# Fitting a minibinder to a helical patch on an MmcQ/YjbR protein

How can a small protein cover a patch where greasy side chains sit among polar and charged ones? It has to shield the former from water without leaving the latter short of partners. That is the problem posed by a largely helical site on the MmcQ/YjbR family DNA-binding protein of Lacibacter luteus.

Target sequence: MISNKDFCAMLLSFAEVKEEPHFDKRSFRVKKKIVATLDELNQTACVKLTATEQSVYCLIDETIIKAVPNKWGLQGWTFIYLKKIKKNLLYDVIVSSYCSVAPRSLAQQYLK

Starting minibinder, 63 residues: PMSKVAKRVVMYIEMLEFLNRLIRAGRAKEPGSGWIFDVAKKTPKFLAKALDEYKEEIKNGNQ

Co-folded model of the target and the binder:
Amino acid sequence: MISNKDFCAMLLSFAEVKEEPHFDKRSFRVKKKIVATLDELNQTACVKLTATEQSVYCLIDETIIKAVPNKWGLQGWTFIYLKKIKKNLLYDVIVSSYCSVAPRSLAQQYLK
Amino acid sequence: PMSKVAKRVVMYIEMLEFLNRLIRAGRAKEPGSGWIFDVAKKTPKFLAKALDEYKEEIKNGNQ
């Protein structure tokens, strides 16, 4: 289980990530692009992934990581259920999302 | 233009390439890497499902 507080700390640990409001949710952005959003009430995050990454992570367990069911899911938006996900898997997912939206100059420190 | 089956096969190959990059980078040796092995066990089922959907398209398209 990942608390809302620990999720926010993880997102803010990424280079140049800043928190901004996003409707009724919290958003975490790099250069104005959304890396993740947080629905605190439901303890659910939403991240943008490439189609390949989404397919890989969703194969793990769709009760933990699941594509959004509408056209946003087809664009890579993916739900993460913070009550069930382990910290190390969440970090891998956030690295993927960050690297998919951040400028390469920032993202390369997270690539191996 | 690529057919639905070709697109699904390409996605399957890309998924394997993503997993291979993680393994070659040493991520599979780090703590919390069990999900990589779990996903790898499931990728053959992803391809099998894509092929089943293709068989359904051929069957319906020949009607």
């Amino acid at each position: 289980m990942i608390s809302n507080k620990d999720f926010c700390a993880m997102l803010l640990s990424f280079a140049e990530v800043k928190e901004e409001p996003h409707f009724d949710k919290r958003s975490f952005r790099v250069k104005k692009k959304i890396v993740a959003t947080l629905d605190e009430l439901n303890q659910t995050a939403c991240v943008k992934l490439t189609a390949t990454e989404q397919s890989v992570y969703c194969l793990i367990d769709e009760t933990i990581i699941k594509a959004v069911p509408n056209k946003w899911g087809l664009q890579g938006w993916t739900f993460i259920y913070l009550k069930k996900i382990k910290k190390n898997l969440l970090y891998d997912v956030i690295v993927s999302s960050y690297c998919s939206v951040a400028p390469r100059s920032l993202a390369q420190q997270y690539l191996k | 233009p690529m057919s639905k089956v070709a697109k699904r096969v390409v996605m399957y190959i890309e998924m394997l390439e993503f997993l291979n990059r993680l393994i070659r980078a040493g991520r599979a040796k780090e703590p919390g890497s069990g999900w990589i092995f779990d996903v790898a066990k499931k990728t053959p089922k992803f391809l099998a499902k894509a092929l089943d959907e293709y068989k359904e398209e051929i069957k319906n398209g020949n009607q």

Every structure and outcome here is computed, and none comes from an experiment. Each round mutates the reference, meaning the best design so far, and mutations carry forward only when the variant replaces it.

## Round 1: E14V, V39L

Binder E14, in helix 1, hydrogen-bonds to target T52, while binder V39, in helix 2, rests against target V56, L59 and I60. What do E14V and V39L do to binding?

Predicted binding drops sharply, and no reliable complex emerges. A lost hydrogen bond or crowding by leucine could be responsible, but this round cannot separate them.

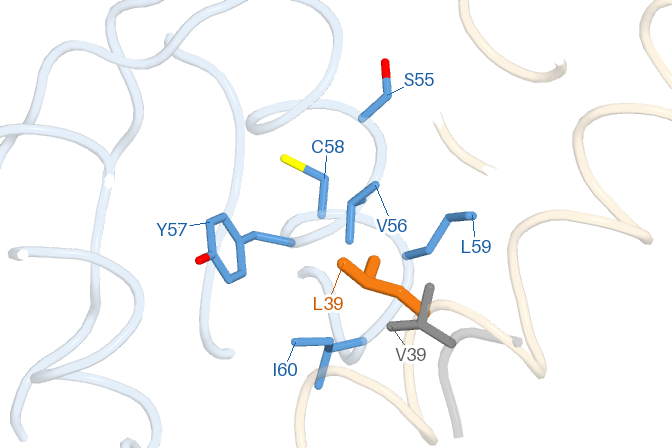
V39L laid onto the reference pose, with the old side chain gray, the new one orange and target S55 through I60 blue. These views use one predicted model apiece and draw its polar contacts as dashes; a bond that most other predictions lack is treated as absent in the text.

## Round 2: M11S, A25E, T43D

The binder's M11 lies against target A51 and T52, and its A25 and T43 graze target K112 and L59, respectively. Do M11S, A25E and T43D make the association less stable?

Yes, far less stable in the prediction, with no dependable placement. All three add polarity near the target, which may make burial costlier.

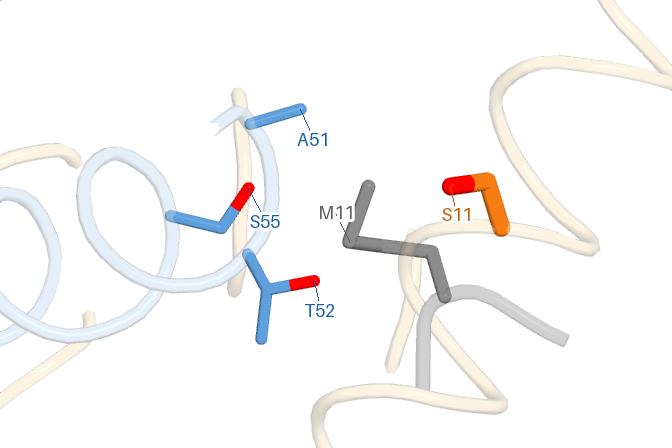
M11S laid onto the reference pose, beside target A51, T52 and S55.

## Round 3: E14L

Binder E14 both touches and hydrogen-bonds to target T52. Is the E14L variant at least as good as the reference?

Yes, it is predicted to surpass it and becomes the reference. Leucine only brushes T52 and binder M11 leaves that residue, while binder K42 and F46 gain packing against target L59. The hydrogen bond appears dispensable, and giving it up may let helix 2 settle closer.

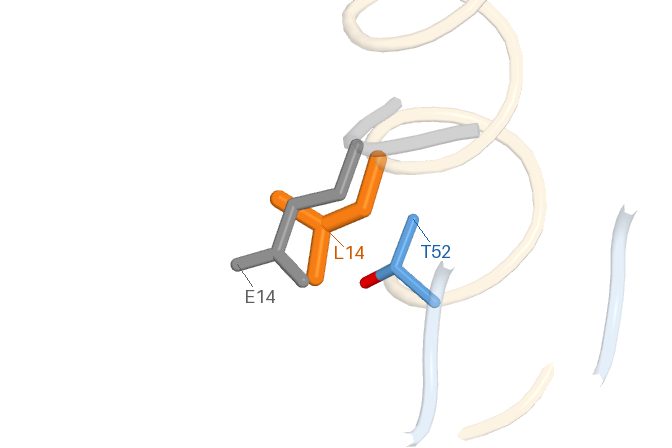
E14L beside target T52.

## Round 4: P44A, I58V

Binder P44 and I58 sit in helix 2 with no lasting target contact. How do P44A and I58V affect binding?

Predicted binding improves, and both carry forward, though neither new residue engages the target. Binder M11 regains target T52, and binder L19 meets target V56. Meanwhile, the binder's M11 loses target S55, its W35 loses target V56 and a hydrogen bond to target D92, and its R27 nears the like-charged target K112. Removing a proline plausibly steadies the helix, but P44A is not tested alone.

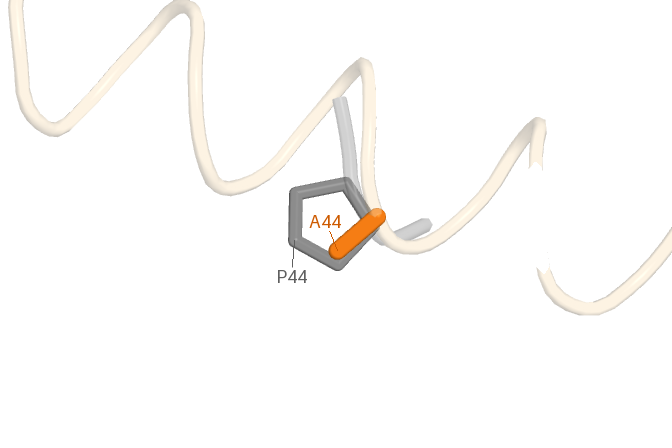
P44A, with no target residue near enough to draw.

## Round 5: R21M

Binder R21, in helix 1, has no regular partner on the target. Does R21M destabilize the association?

Yes, severely in the model, which finds no convincing bound arrangement. Target contacts do not explain this loss.

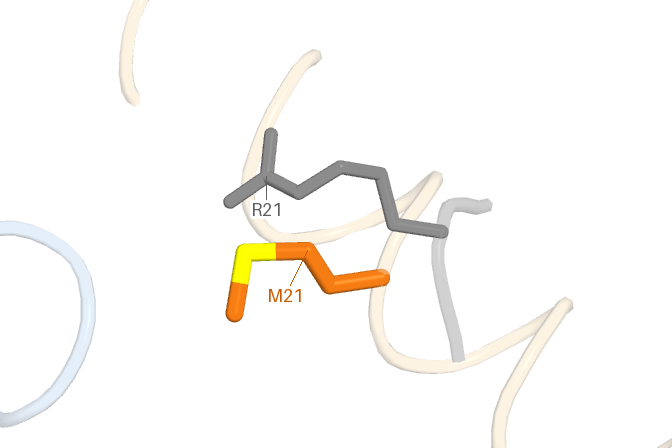
R21M laid onto the reference pose, with no target residue in drawing range.

## Round 6: R8K, M11K, G34E

Binder M11 leans on target A51 and T52, whereas binder R8 and G34 make no consistent contact. Can a variant with R8K, M11K and G34E match the reference?

Yes, it exceeds it in predicted binding and takes its place. Binder K11 skims target S55, and binder K8 and E34 stay unengaged. Binder E30 gains a salt bridge to target K112, binder R27 no longer crowds that lysine, and binder W35 recovers target V56. Better charge pairing may help, though no single mutation can be credited.

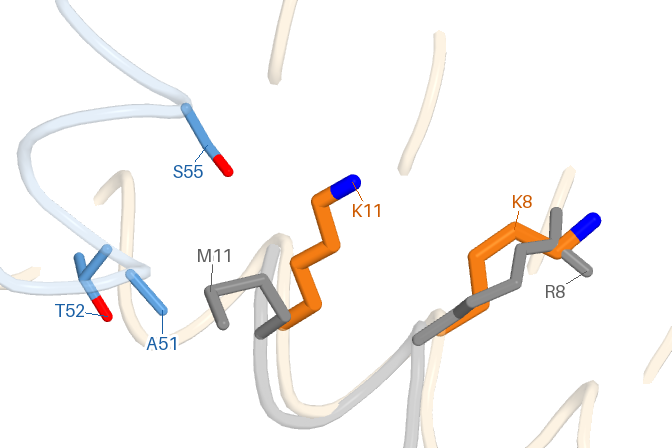
M11K and R8K, with target A51, T52 and S55.

## Round 7: F37L

Binder F37, in helix 2, makes no sustained contact with the target. What does F37L mean for binding?

Predicted binding weakens. Leucine is also unengaged, but the binder's A25 and W35 lose target K112 and V56, respectively. The aromatic ring may support the binder's own fold.

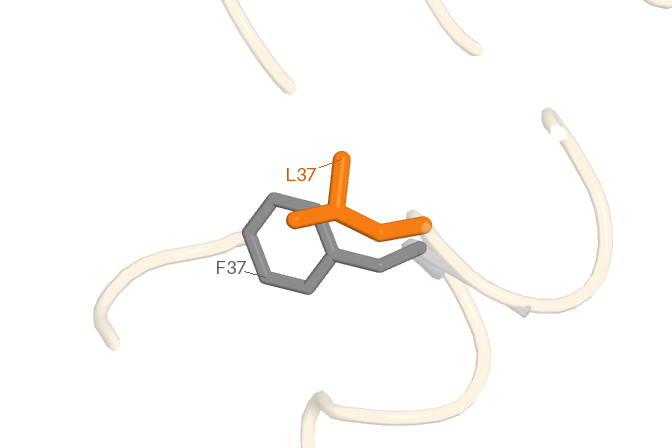
F37L, with no target residue close enough to show.

## Round 8: R24A, R27K, T43S

R27, in the binder's loop, lies against target D92 and forms a salt bridge with it. Binder T43 grazes target L59, and binder R24 has no lasting contact. Do R24A, R27K and T43S loosen the association?

Yes, computed stability falls. Binder K27 keeps the salt bridge without the packing, and binder S43 still grazes L59, but binder A25 and E30 both lose target K112. Lysine may brace the loop less well than arginine, although the other mutations could contribute.

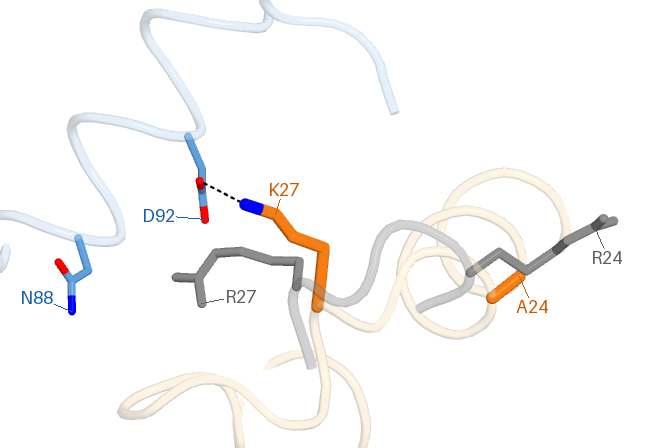
R27K and R24A, with target N88 and D92.

## Round 9: L22K, K49I

Neither binder L22, in helix 1, nor binder K49, in helix 2, reliably touches the target. Does a variant with L22K and K49I hold its own against the reference?

Yes, predicted binding is about equal, so the reference stays. Binder K22 forms a salt bridge to target D92, binder I49 remains unengaged, and binder W35 loses target V56. The new bridge may add little because binder R27 already pairs with that charge.

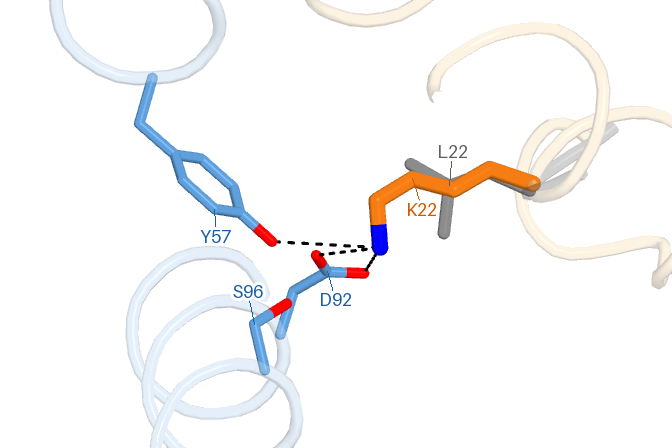
L22K with target Y57, D92 and S96.

## Round 10: R27Y, V39L, K42W

The binder's R27 pairs with target D92, its V39 nestles against target V56, L59 and I60, and its K42 hydrogen-bonds to the backbone of that L59. How does binding respond to R27Y, V39L and K42W?

It is predicted to fall steeply, leaving no trustworthy complex. Two positive charges give way to bulky rings, which could disrupt polar contacts. V39L, shared with round 1, is also a suspect.

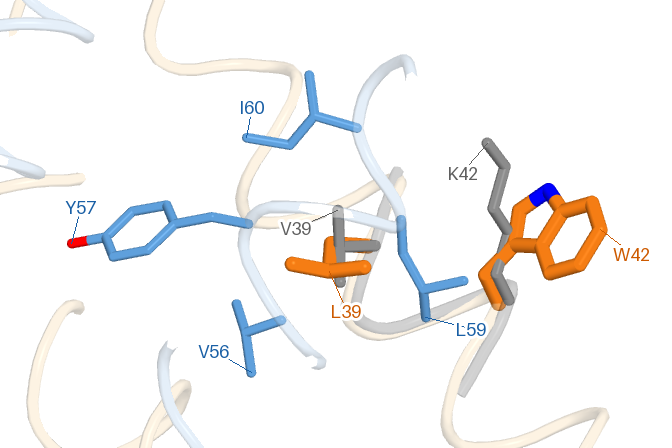
V39L and K42W laid onto the reference pose, with target V56, Y57, L59 and I60.

## Round 11: R27F

Binder R27 offers target D92 both close contact and an opposite charge. Does R27F make the complex less stable?

Yes, modelled stability declines. Phenylalanine rests against target K112 instead, which apparently does not repay the lost salt bridge.

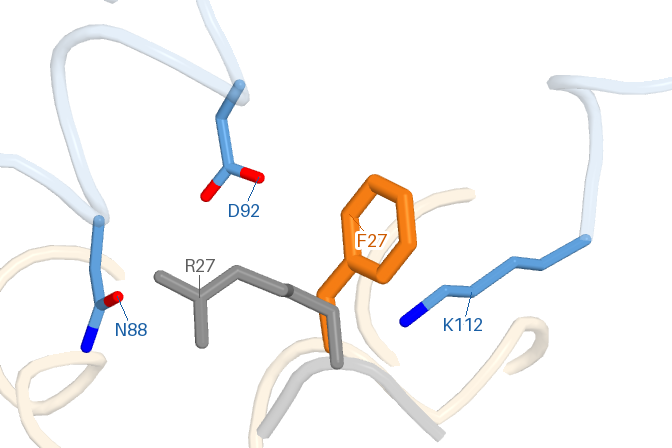
R27F with target N88, D92 and K112.

## Round 12: K11M, R27K

Binder K11 lightly touches target S55, and binder R27 holds target D92. Does a variant with K11M and R27K measure up to the reference?

No, its predicted binding falls short. Binder M11 meets target A51, and binder K27 keeps only the salt bridge. As in round 8, binder E30 loses target K112, again suggesting that lysine is an imperfect substitute, though R27K is not isolated.

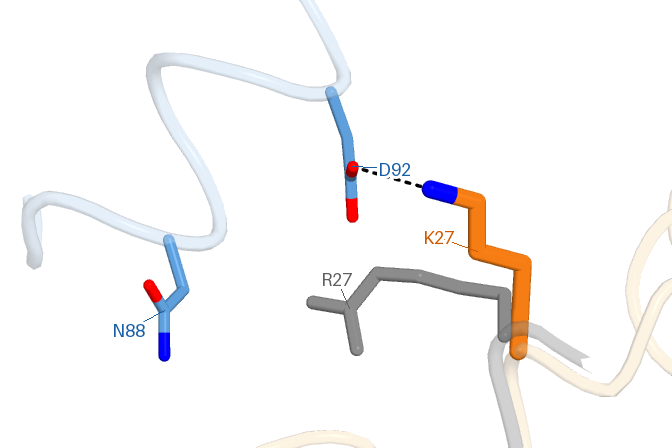
R27K with target N88 and D92.

## Round 13: L22K, R27K

Binder L22 has no steady partner on the target, while binder R27 pairs with target D92. What is the effect of L22K with R27K?

Predicted binding is essentially unaltered, and neither mutation is kept. Binder K22 takes over the salt bridge as binder K27 disengages. Binder A25 and E30 lose target K112, and binder W35 loses target V56, so those contacts seem negotiable. D92 can apparently be served from either position.

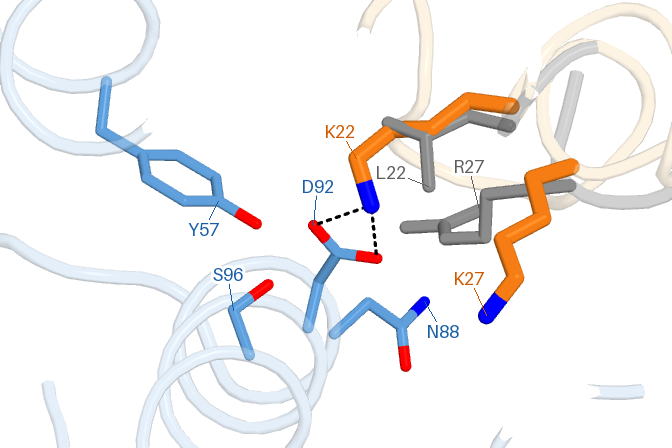
R27K and L22K, with target Y57, N88, D92 and S96.

## Round 14: V39F

Binder V39 fits against target V56, L59 and I60. Does V39F weaken the association?

Yes, greatly, according to a prediction that cannot place the binder with confidence. Together with both V39L variants, this suggests there is little room for anything larger than valine.

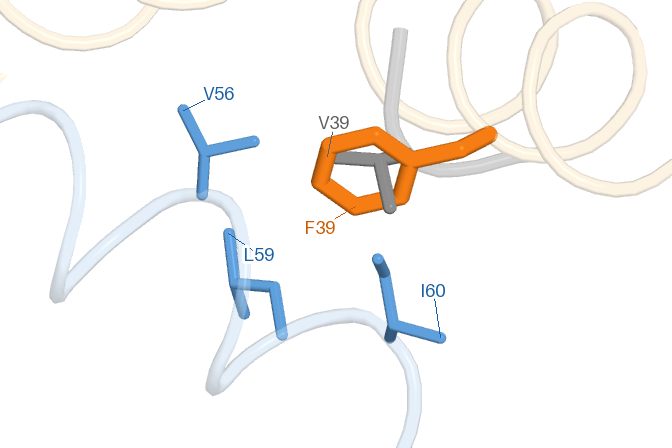
V39F with target V56, L59 and I60.

## Round 15: K11Q, M15L

In helix 1, binder K11 skims target S55, and binder M15 spans target S55, V56 and L59. Do K11Q and M15L clear the bar set by the reference?

No, predicted binding falls far below it. Binder Q11 has no lasting contact, and binder L15 trades target L59 for T52. Binder F18 likewise trades target Y57 for T52, binder L19 loses target V56, and binder R27 nears target K112. Helix 1 appears to shift.

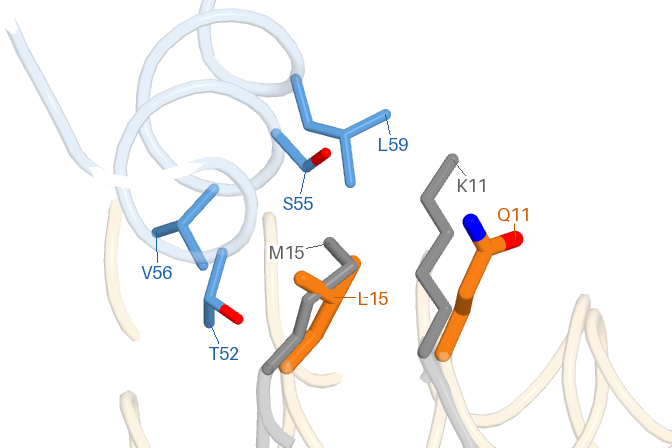
M15L and K11Q, with target T52, S55, V56 and L59.

## Round 16: M15L

Binder M15 reaches across target S55 and V56 to L59. What does M15L alone do to binding?

It greatly reduces predicted binding. The same changes recur at binder L15, F18 and L19, and binder A25 loses target K112. M15L is therefore enough for a large loss, probably because branched leucine lacks methionine's flexible reach.

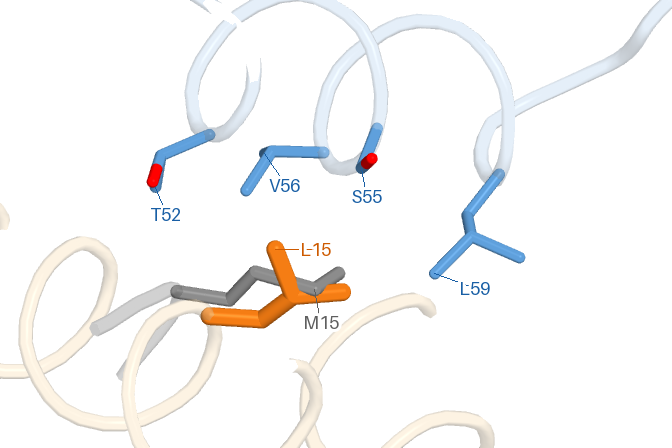
M15L with target T52, S55, V56 and L59.

## Round 17: M15N, W35R, K42S

The binder's M15 covers target S55, V56 and L59, its W35 covers target V56, Y57, I60 and L89, and its K42 hydrogen-bonds to the target backbone at L59. Do M15N, W35R and K42S cost the complex stability?

Yes, the predicted cost is large, and no credible complex remains. Making two hydrophobic residues polar probably undermines the patch, and serine may be too short for the backbone bond. Their separate shares are unknown.

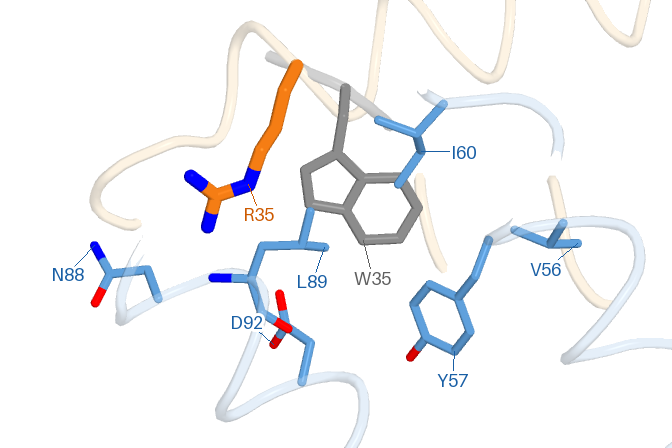
W35R laid onto the reference pose, with target V56, Y57, I60, N88, L89 and D92.

## What does this target want from a binder?

The best design comes from round 6 and is predicted to bind far better than the start. It carries R8K, M11K, E14L, G34E, P44A and I58V.

Final sequence: PMSKVAKKVVKYILMLEFLNRLIRAGRAKEPGSEWIFDVAKKTAKFLAKALDEYKEEVKNGNQ

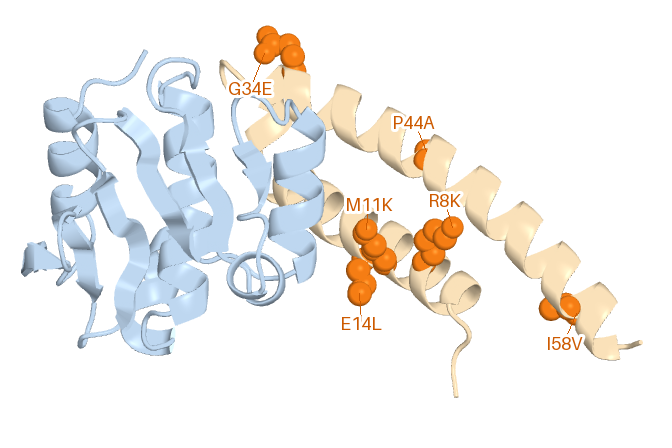
The whole final complex, with the target pale blue, the binder pale orange and side chains that differ from the start as orange spheres.

The predictions favor a closely fitted hydrophobic cover over target V56, Y57, L59 and I60. On the binder, that means flexible methionine at 15 and small valine at 39, surrounded by L19 and the aromatic F18, W35 and F46, whose roles rest mainly on modelled contacts.

At the rim, they favor a positive partner for target D92, supplied by binder R27 or possibly lysine at 22, and they prefer leucine to glutamate at binder position 14. The final model also pairs binder E30 with target K112, and has hydrogen bonds from binder K42 to the target L59 backbone and between the binder P31 backbone and target N88.

They argue against enlarging binder V39, putting leucine at 15, placing an aromatic ring at 27 or making the hydrophobic face polar. They also favor keeping binder R21 and F37, since even a residue with no steady target contact can be costly to replace.